The target is an ATP-binding cassette domain-containing protein from Xanthomonas.

Target sequence: LSQLLQAIAGQRAPVADAAQPQPLPAAGDVQFDAVVFAWPGETRHVLDGIDLRIAPGERVAICGDSGSGKTTLSALLLRLWDPQQGSVRYAGVDLRELAQAQWHQRIAWLPQGAPVFAGSVRDNLRLGAIDADDATLQRALADVRLDAWLHEVGGLDAWLGENGATMSAGQARRLALARALLRNAPLLVLDEPTEGLDVDTAQALLRDLTQALGQRSLLLISHDALPDGVVHTRYRMQQGRLQAEP

Starting minibinder sequence: MTEEEKKQRDELLEELKKIPAYKKLSDEDKEQIESVLYKKKNIHEVMFQFYAFMDYLDKFEKLNN

All structures and effects on binding described here are computed rather than measured, so they may be mistaken.

What happens on changing the binder's leucine 12 to isoleucine, where helix 1 rests against target Ile8?

Prediction: The variant ranks lower than the starting design, which remains the incumbent. It cannot be placed reliably on the target, so contacts offer no explanation, though isoleucine generally suits a helix less well than leucine.

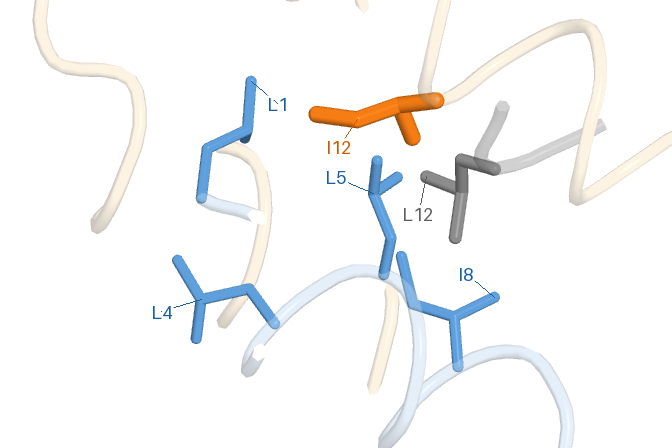
Leucine 12 to isoleucine near target Leu5 and Ile8, with the old side chain gray, the new one orange and target residues blue. The close-ups each come from a single predicted structure, whose polar contacts are dashed; the text counts only contacts that most of the models share.

What about serine 26 to alanine, glutamate 28 to asparagine and methionine 54 to phenylalanine together? Binder Ser26, in a loop, grazes target Ala118; Glu28, in helix 3, hydrogen-bonds to the backbone of target Glu162; and Met54, in helix 4, meets target Leu1 and Leu4.

Prediction: The set is tolerated, ranking about level, and the incumbent stays. Ala26 and Asn28 make no lasting contact, while Phe54 touches target Leu1 and Leu5. The binder shifts, and gains around target Trp39 and Trp81 may offset losses around Phe117.

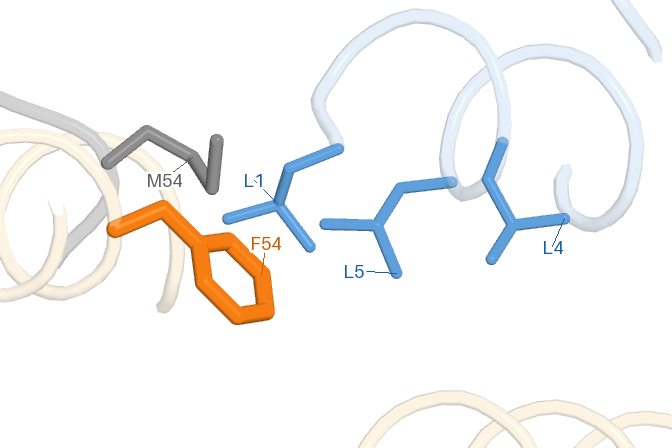
Methionine 54 to phenylalanine, beside target Leu1, Leu4 and Leu5.

How does the binder fare with leucine 16 to valine, histidine 44 to asparagine and leucine 63 to alanine? Leu16, in helix 1, has no consistent target partner. In helix 4, His44 touches target Trp39 and hydrogen-bonds to Glu42, while Leu63 meets target Arg126, Leu127 and Ile130.

Prediction: The calculation disfavors this variant and finds no dependable binding position. Smaller side chains at both ends of helix 4 may weaken its hold, but no single change can be blamed.

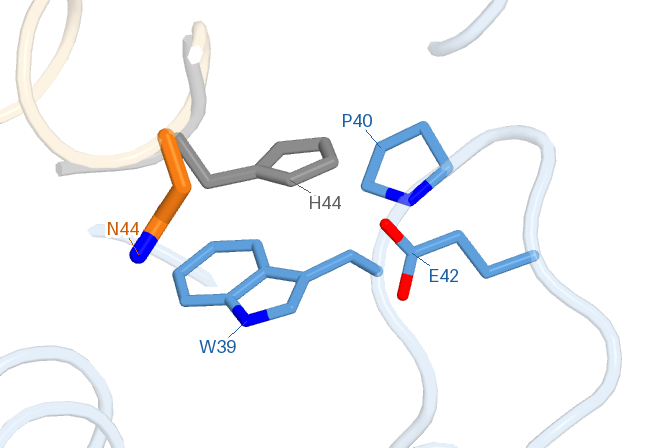
Histidine 44 to asparagine, overlaid on the earlier pose, with target Trp39, Pro40 and Glu42.

What follows from changing lysine 59 to arginine? This helix 4 residue lies against target Leu127, close to the like charge of target Arg183.

Prediction: The variant ranks far higher and becomes the incumbent. Arg59 hydrogen-bonds to the backbone of target Leu127 and Gly128 and lies against Leu127 and Arg183. Binder Tyr56 trades its contact with target Leu127 for a hydrogen bond to Arg179. Arginine's broad guanidinium group probably bonds well enough to the backbone to outweigh the nearby positive charge.

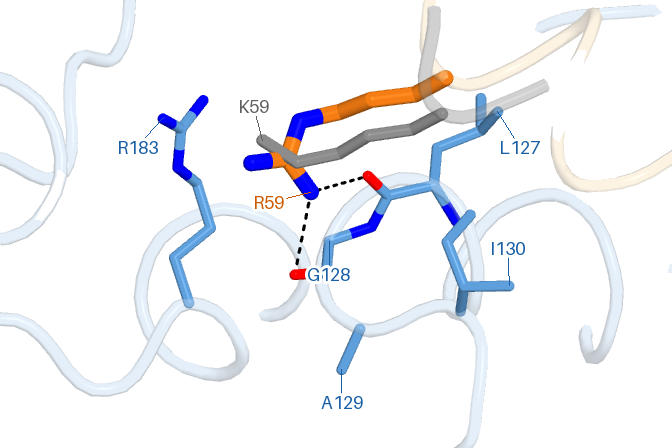
Lysine 59 to arginine, among target Leu127, Gly128 and Arg183.

What is the effect of glutamine 8 to leucine, at a helix 1 position that only brushes target Ile8?

Prediction: The change is expected to be very damaging. Leu8 reaches target Leu5, but binder Asp55 loses its salt bridge to target Arg183, and binder Phe48 leaves target Ser74. The added hydrophobic contact may come at the expense of how helix 4 sits.

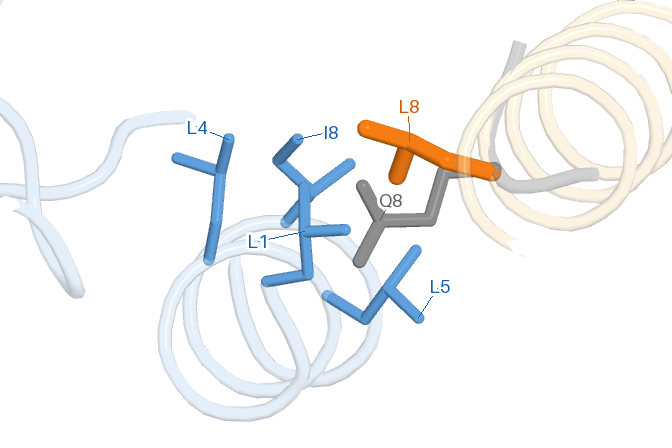
Glutamine 8 to leucine, facing target Leu4, Leu5 and Ile8.

What comes of changing tyrosine 56 to aspartate? From helix 4, the ring contacts target Ala114, Pro115, Phe117 and Arg179, with a hydrogen bond to that arginine.

Prediction: This variant ranks far lower, and its placement is uncertain. A short, charged side chain probably cannot replace a ring on this largely nonpolar patch.

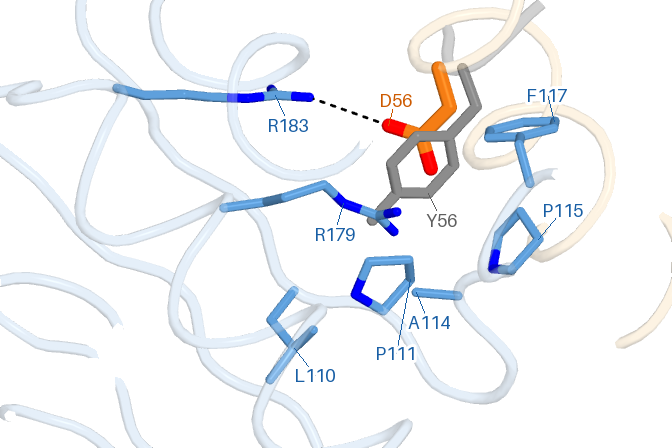
Tyrosine 56 to aspartate, with target Ala114, Pro115, Phe117 and Arg179.

How is methionine 47 to glutamine received, where helix 4 touches target Ile8 and Trp81?

Prediction: It is tolerated, with about the same rank, and is not carried forward. Gln47 keeps the contact with target Trp81, while binder Met54 picks up target Ile8, which may compensate.

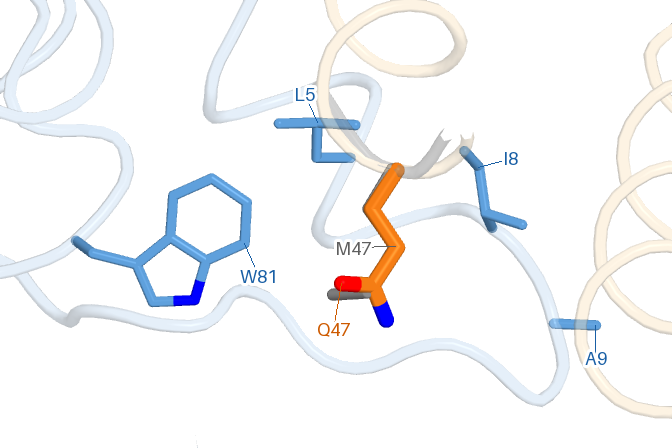
Methionine 47 to glutamine, near target Ile8 and Trp81.

And leucine 63 to methionine, late in helix 4, where the incumbent contacts target Asp123 and Arg126?

Prediction: The calculation disfavors it. Met63 keeps those partners and adds target Leu127 and Ile130, so the contacts do not explain the decline. Touching more of the target need not raise a design's rank.

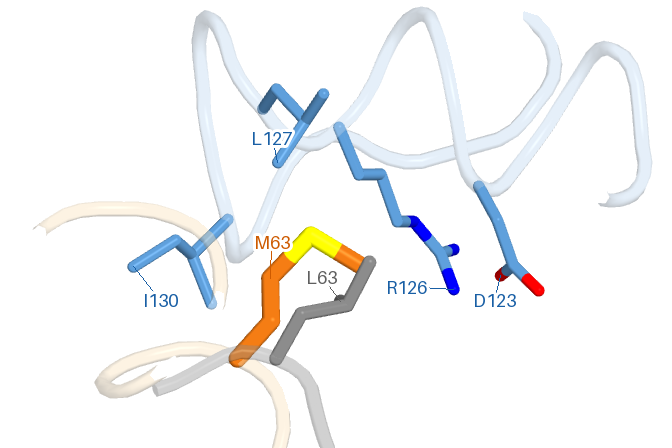
Leucine 63 to methionine, alongside target Asp123, Arg126, Leu127 and Ile130.

What does glutamine 32 to arginine do? In helix 3, Gln32 sits against target Pro115 and hydrogen-bonds to the backbone of Val116.

Prediction: The variant ranks far below the incumbent. Arg32 only skims target Val116, and binder Glu28 loses contact with target Gly161. The likely cost is giving up a close fit to this target loop with little in return.

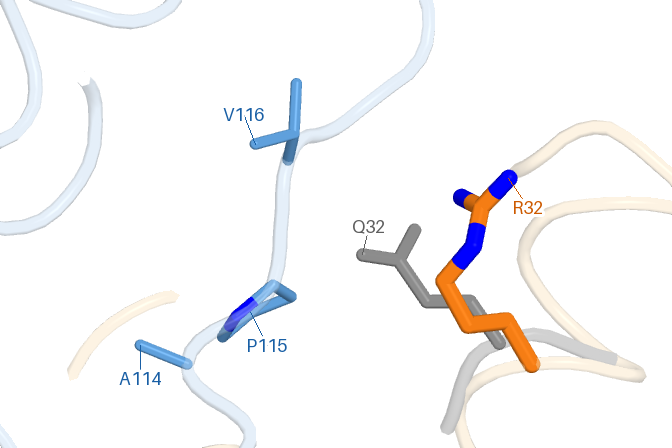
Glutamine 32 to arginine, beside target Ala114, Pro115 and Val116.

Suppose the change is arginine 59 to leucine: what then? Arg59 bonds to the backbone of target Leu127 and Gly128 and leans on the positively charged Arg183.

Prediction: Leucine is strongly disfavored by the calculation, and no trustworthy pose emerges. It removes the charge repulsion, but its side chain cannot donate hydrogen bonds, which supports the idea that those bonds give arginine its advantage.

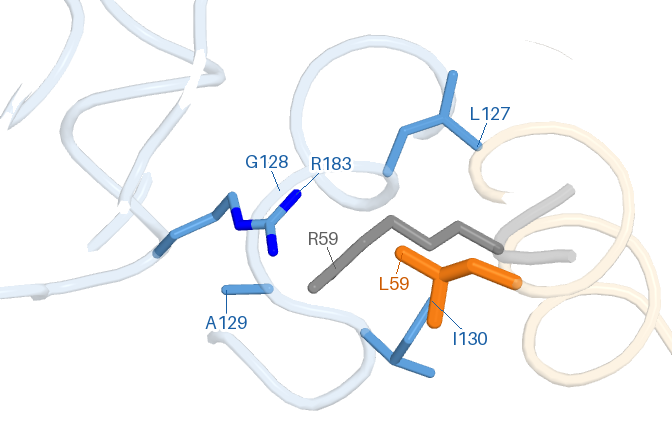
Arginine 59 to leucine, overlaid on the earlier pose, with target Leu127, Gly128 and Arg183.

Where does tyrosine 51 to valine leave the design? This helix 4 ring touches target Leu5 and Leu80.

Prediction: The variant ranks lower. Val51 retains those contacts and adds target Trp109, but the links from binder Asp55 to target Arg183 and from binder Tyr56's hydroxyl to target Arg179 disappear. The smaller residue may let the helix settle differently.

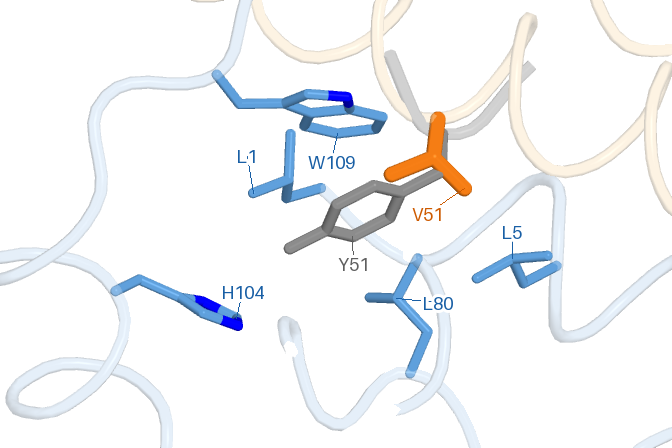
Tyrosine 51 to valine, among target Leu5, Leu80 and Trp109.

What results from combining alanine 52 to leucine, tyrosine 56 to isoleucine and arginine 59 to lysine in helix 4? Ala52 nestles against target Trp109 and Pro111, Tyr56 covers the patch around target Pro115, and Arg59 bonds to the target backbone at Leu127 and Gly128.

Prediction: The combination is expected to be severely damaging, leaving the binder without a reliable position. Crowding at 52, loss of the ring at 56 and reversal of the gain at 59 are all plausible causes that this variant cannot separate.

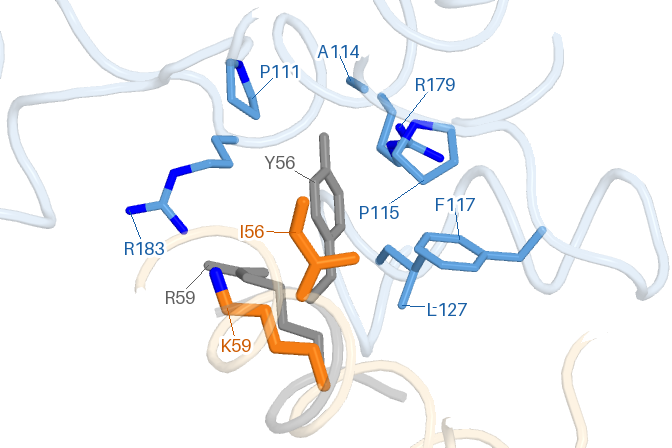
Tyrosine 56 to isoleucine and arginine 59 to lysine, near target Pro115, Phe117, Leu127 and Arg183.

How do phenylalanine 53 to lysine, phenylalanine 60 to arginine and leucine 63 to alanine fare together? Along helix 4, Phe53 meets target Pro115, Phe60 lightly contacts target Leu127, and Leu63 rests on target Asp123 and Arg126.

Prediction: The variant ranks much lower, with no convincing arrangement on the target. Stripping large hydrophobic groups from the helix may harm the interface or the binder's own fold, though each change's share is unknown.

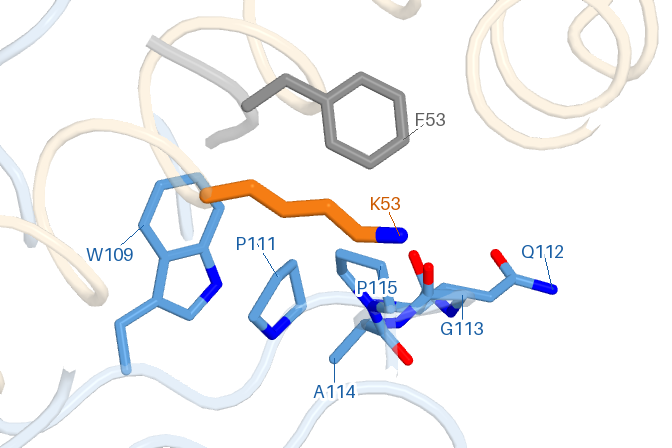
Phenylalanine 53 to lysine, overlaid on the earlier pose, with target Gly113, Ala114 and Pro115.

What about tyrosine 51 to arginine, at the helix 4 position next to target Leu5 and Leu80?

Prediction: The calculation strongly disfavors it. Arg51 keeps only target Leu80, and binder Glu28 parts from target Gly161 and Glu162. Taken with the valine result, this suggests that the leucine-lined site prefers a large, uncharged side chain.

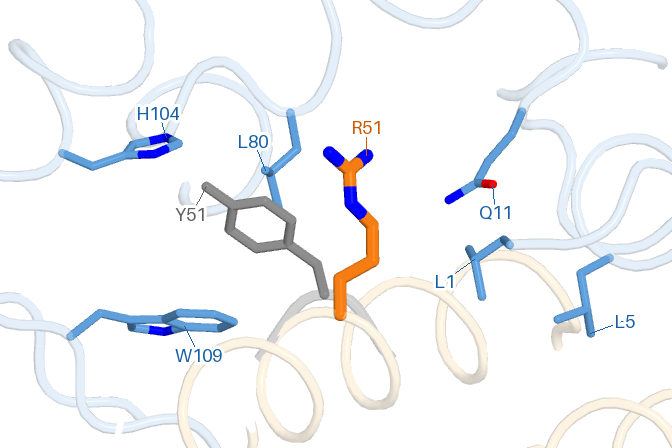
Tyrosine 51 to arginine, with target Leu5, Leu80 and His104.

What happens with glutamate 5 to aspartate, glutamate 28 to arginine and glutamine 32 to tyrosine? Binder Glu5, in helix 1, has no regular target contact. Glu28 touches target Gly161 and bonds to the backbone of the similarly charged Glu162, while Gln32 engages target Pro115 and Val116.

Prediction: The set is computed to be advantageous, and this variant becomes the incumbent. Tyr32 lies against target Gly113 and Pro115 and hydrogen-bonds to the Gly113 backbone. Asp5 and Arg28 have no persistent partners, and binder Asp55 loses its salt bridge to target Arg183. The ring's fit or relief of repulsion near target Glu162 could explain the gain, but neither is tested alone.

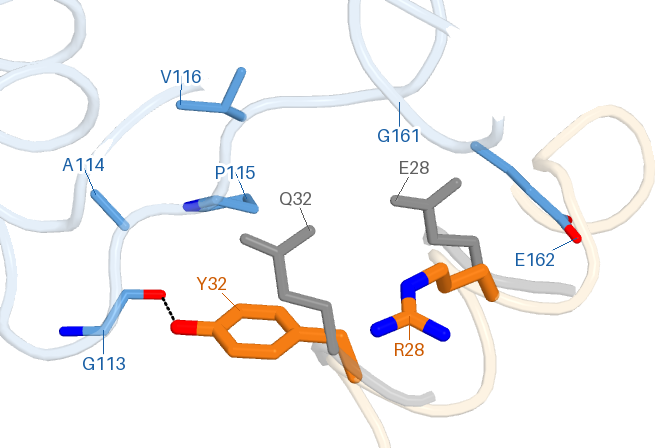
Glutamate 28 to arginine and glutamine 32 to tyrosine, with target Gly113, Pro115 and Glu162.

How does histidine 44 to phenylalanine compare? Early in helix 4, His44 touches target Trp39 and hydrogen-bonds to Glu42.

Prediction: The variant ranks higher and takes over as incumbent. Phe44 gives up the hydrogen bond but contacts target Arg12, Trp39, Pro40 and Trp81, and binder Glu4 and Asp5 gain salt bridges to target Arg12. A nonpolar ring probably suits this tryptophan-rich corner better than histidine does.

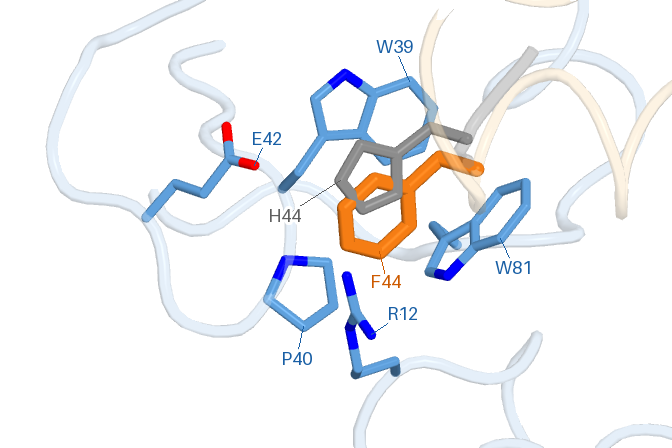
Histidine 44 to phenylalanine, among target Arg12, Trp39, Pro40 and Trp81.

What is the joint effect of glutamate 11 to glutamine, phenylalanine 44 to histidine and tyrosine 56 to aspartate? Glu11, in helix 1, touches target Ile8; Phe44 meets target Arg12, Trp39, Pro40 and Trp81; and Tyr56 covers target Ala114, Pro115, Phe117 and Arg179.

Prediction: The variant is heavily disfavored by the calculation, so the incumbent stands. Gln11 disengages, and His44 keeps only target Trp39 and Pro40. Asp56 touches target Phe117 and forms a salt bridge with Arg179, which apparently cannot make up for the lost contacts. Earlier single changes suggest that both 44 and 56 contribute.

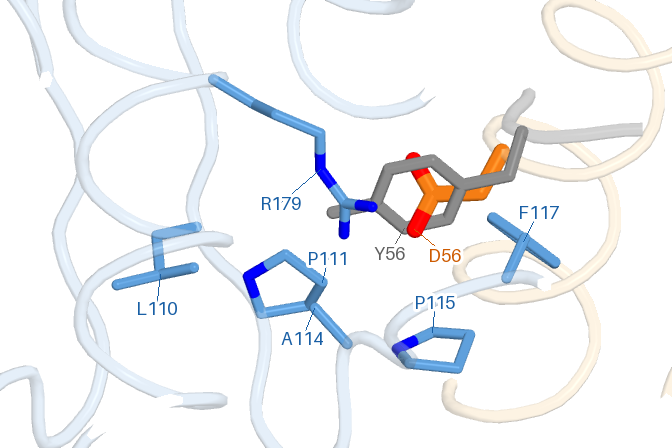
Tyrosine 56 to aspartate, near target Pro115, Phe117 and Arg179.

Which design ranks highest overall? It carries glutamate 5 to aspartate, glutamate 28 to arginine, glutamine 32 to tyrosine, histidine 44 to phenylalanine and lysine 59 to arginine. It ranks far above the start, and its interface is modelled with confidence.

Final sequence: MTEEDKKQRDELLEELKKIPAYKKLSDRDKEYIESVLYKKKNIFEVMFQFYAFMDYLDRFEKLNN

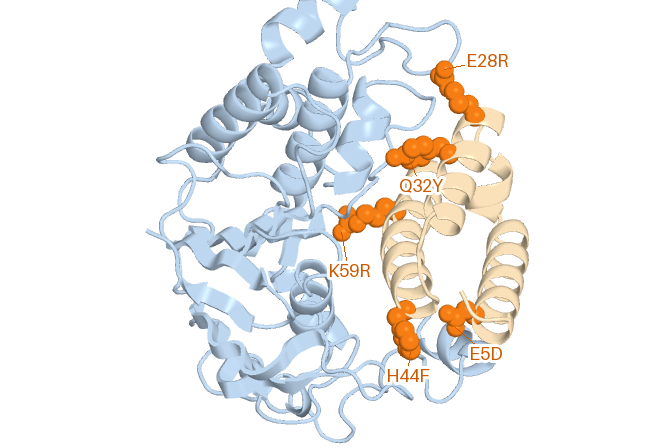
The whole final complex, with the target pale blue, the binder pale orange and side chains that differ from the start as orange spheres.

What does this target want from a binder? The predictions favor an aromatic face on helix 4: Phe44 by target Trp39 and Trp81, Tyr51 by target Leu80, and Tyr56 over target Pro115 and Phe117. Binder Phe48 and the small Ala52 sit against target Trp109, and binder Phe53 against target Pro115, though none is tested alone. At 59, the preference is for arginine, which reaches the backbone of target Leu127 and Gly128. Support comes from binder Tyr32 at target Gly113, favored as part of a set, and from acidic helix 1 residues near target Arg12. Position 47 tolerates glutamine.

The predictions argue against aspartate at binder position 56, arginine at 32 or 51, valine at 51, leucine at 59 and isoleucine at 12. They also disfavor leucine at 8 and methionine at 63, despite the new hydrophobic contacts these make.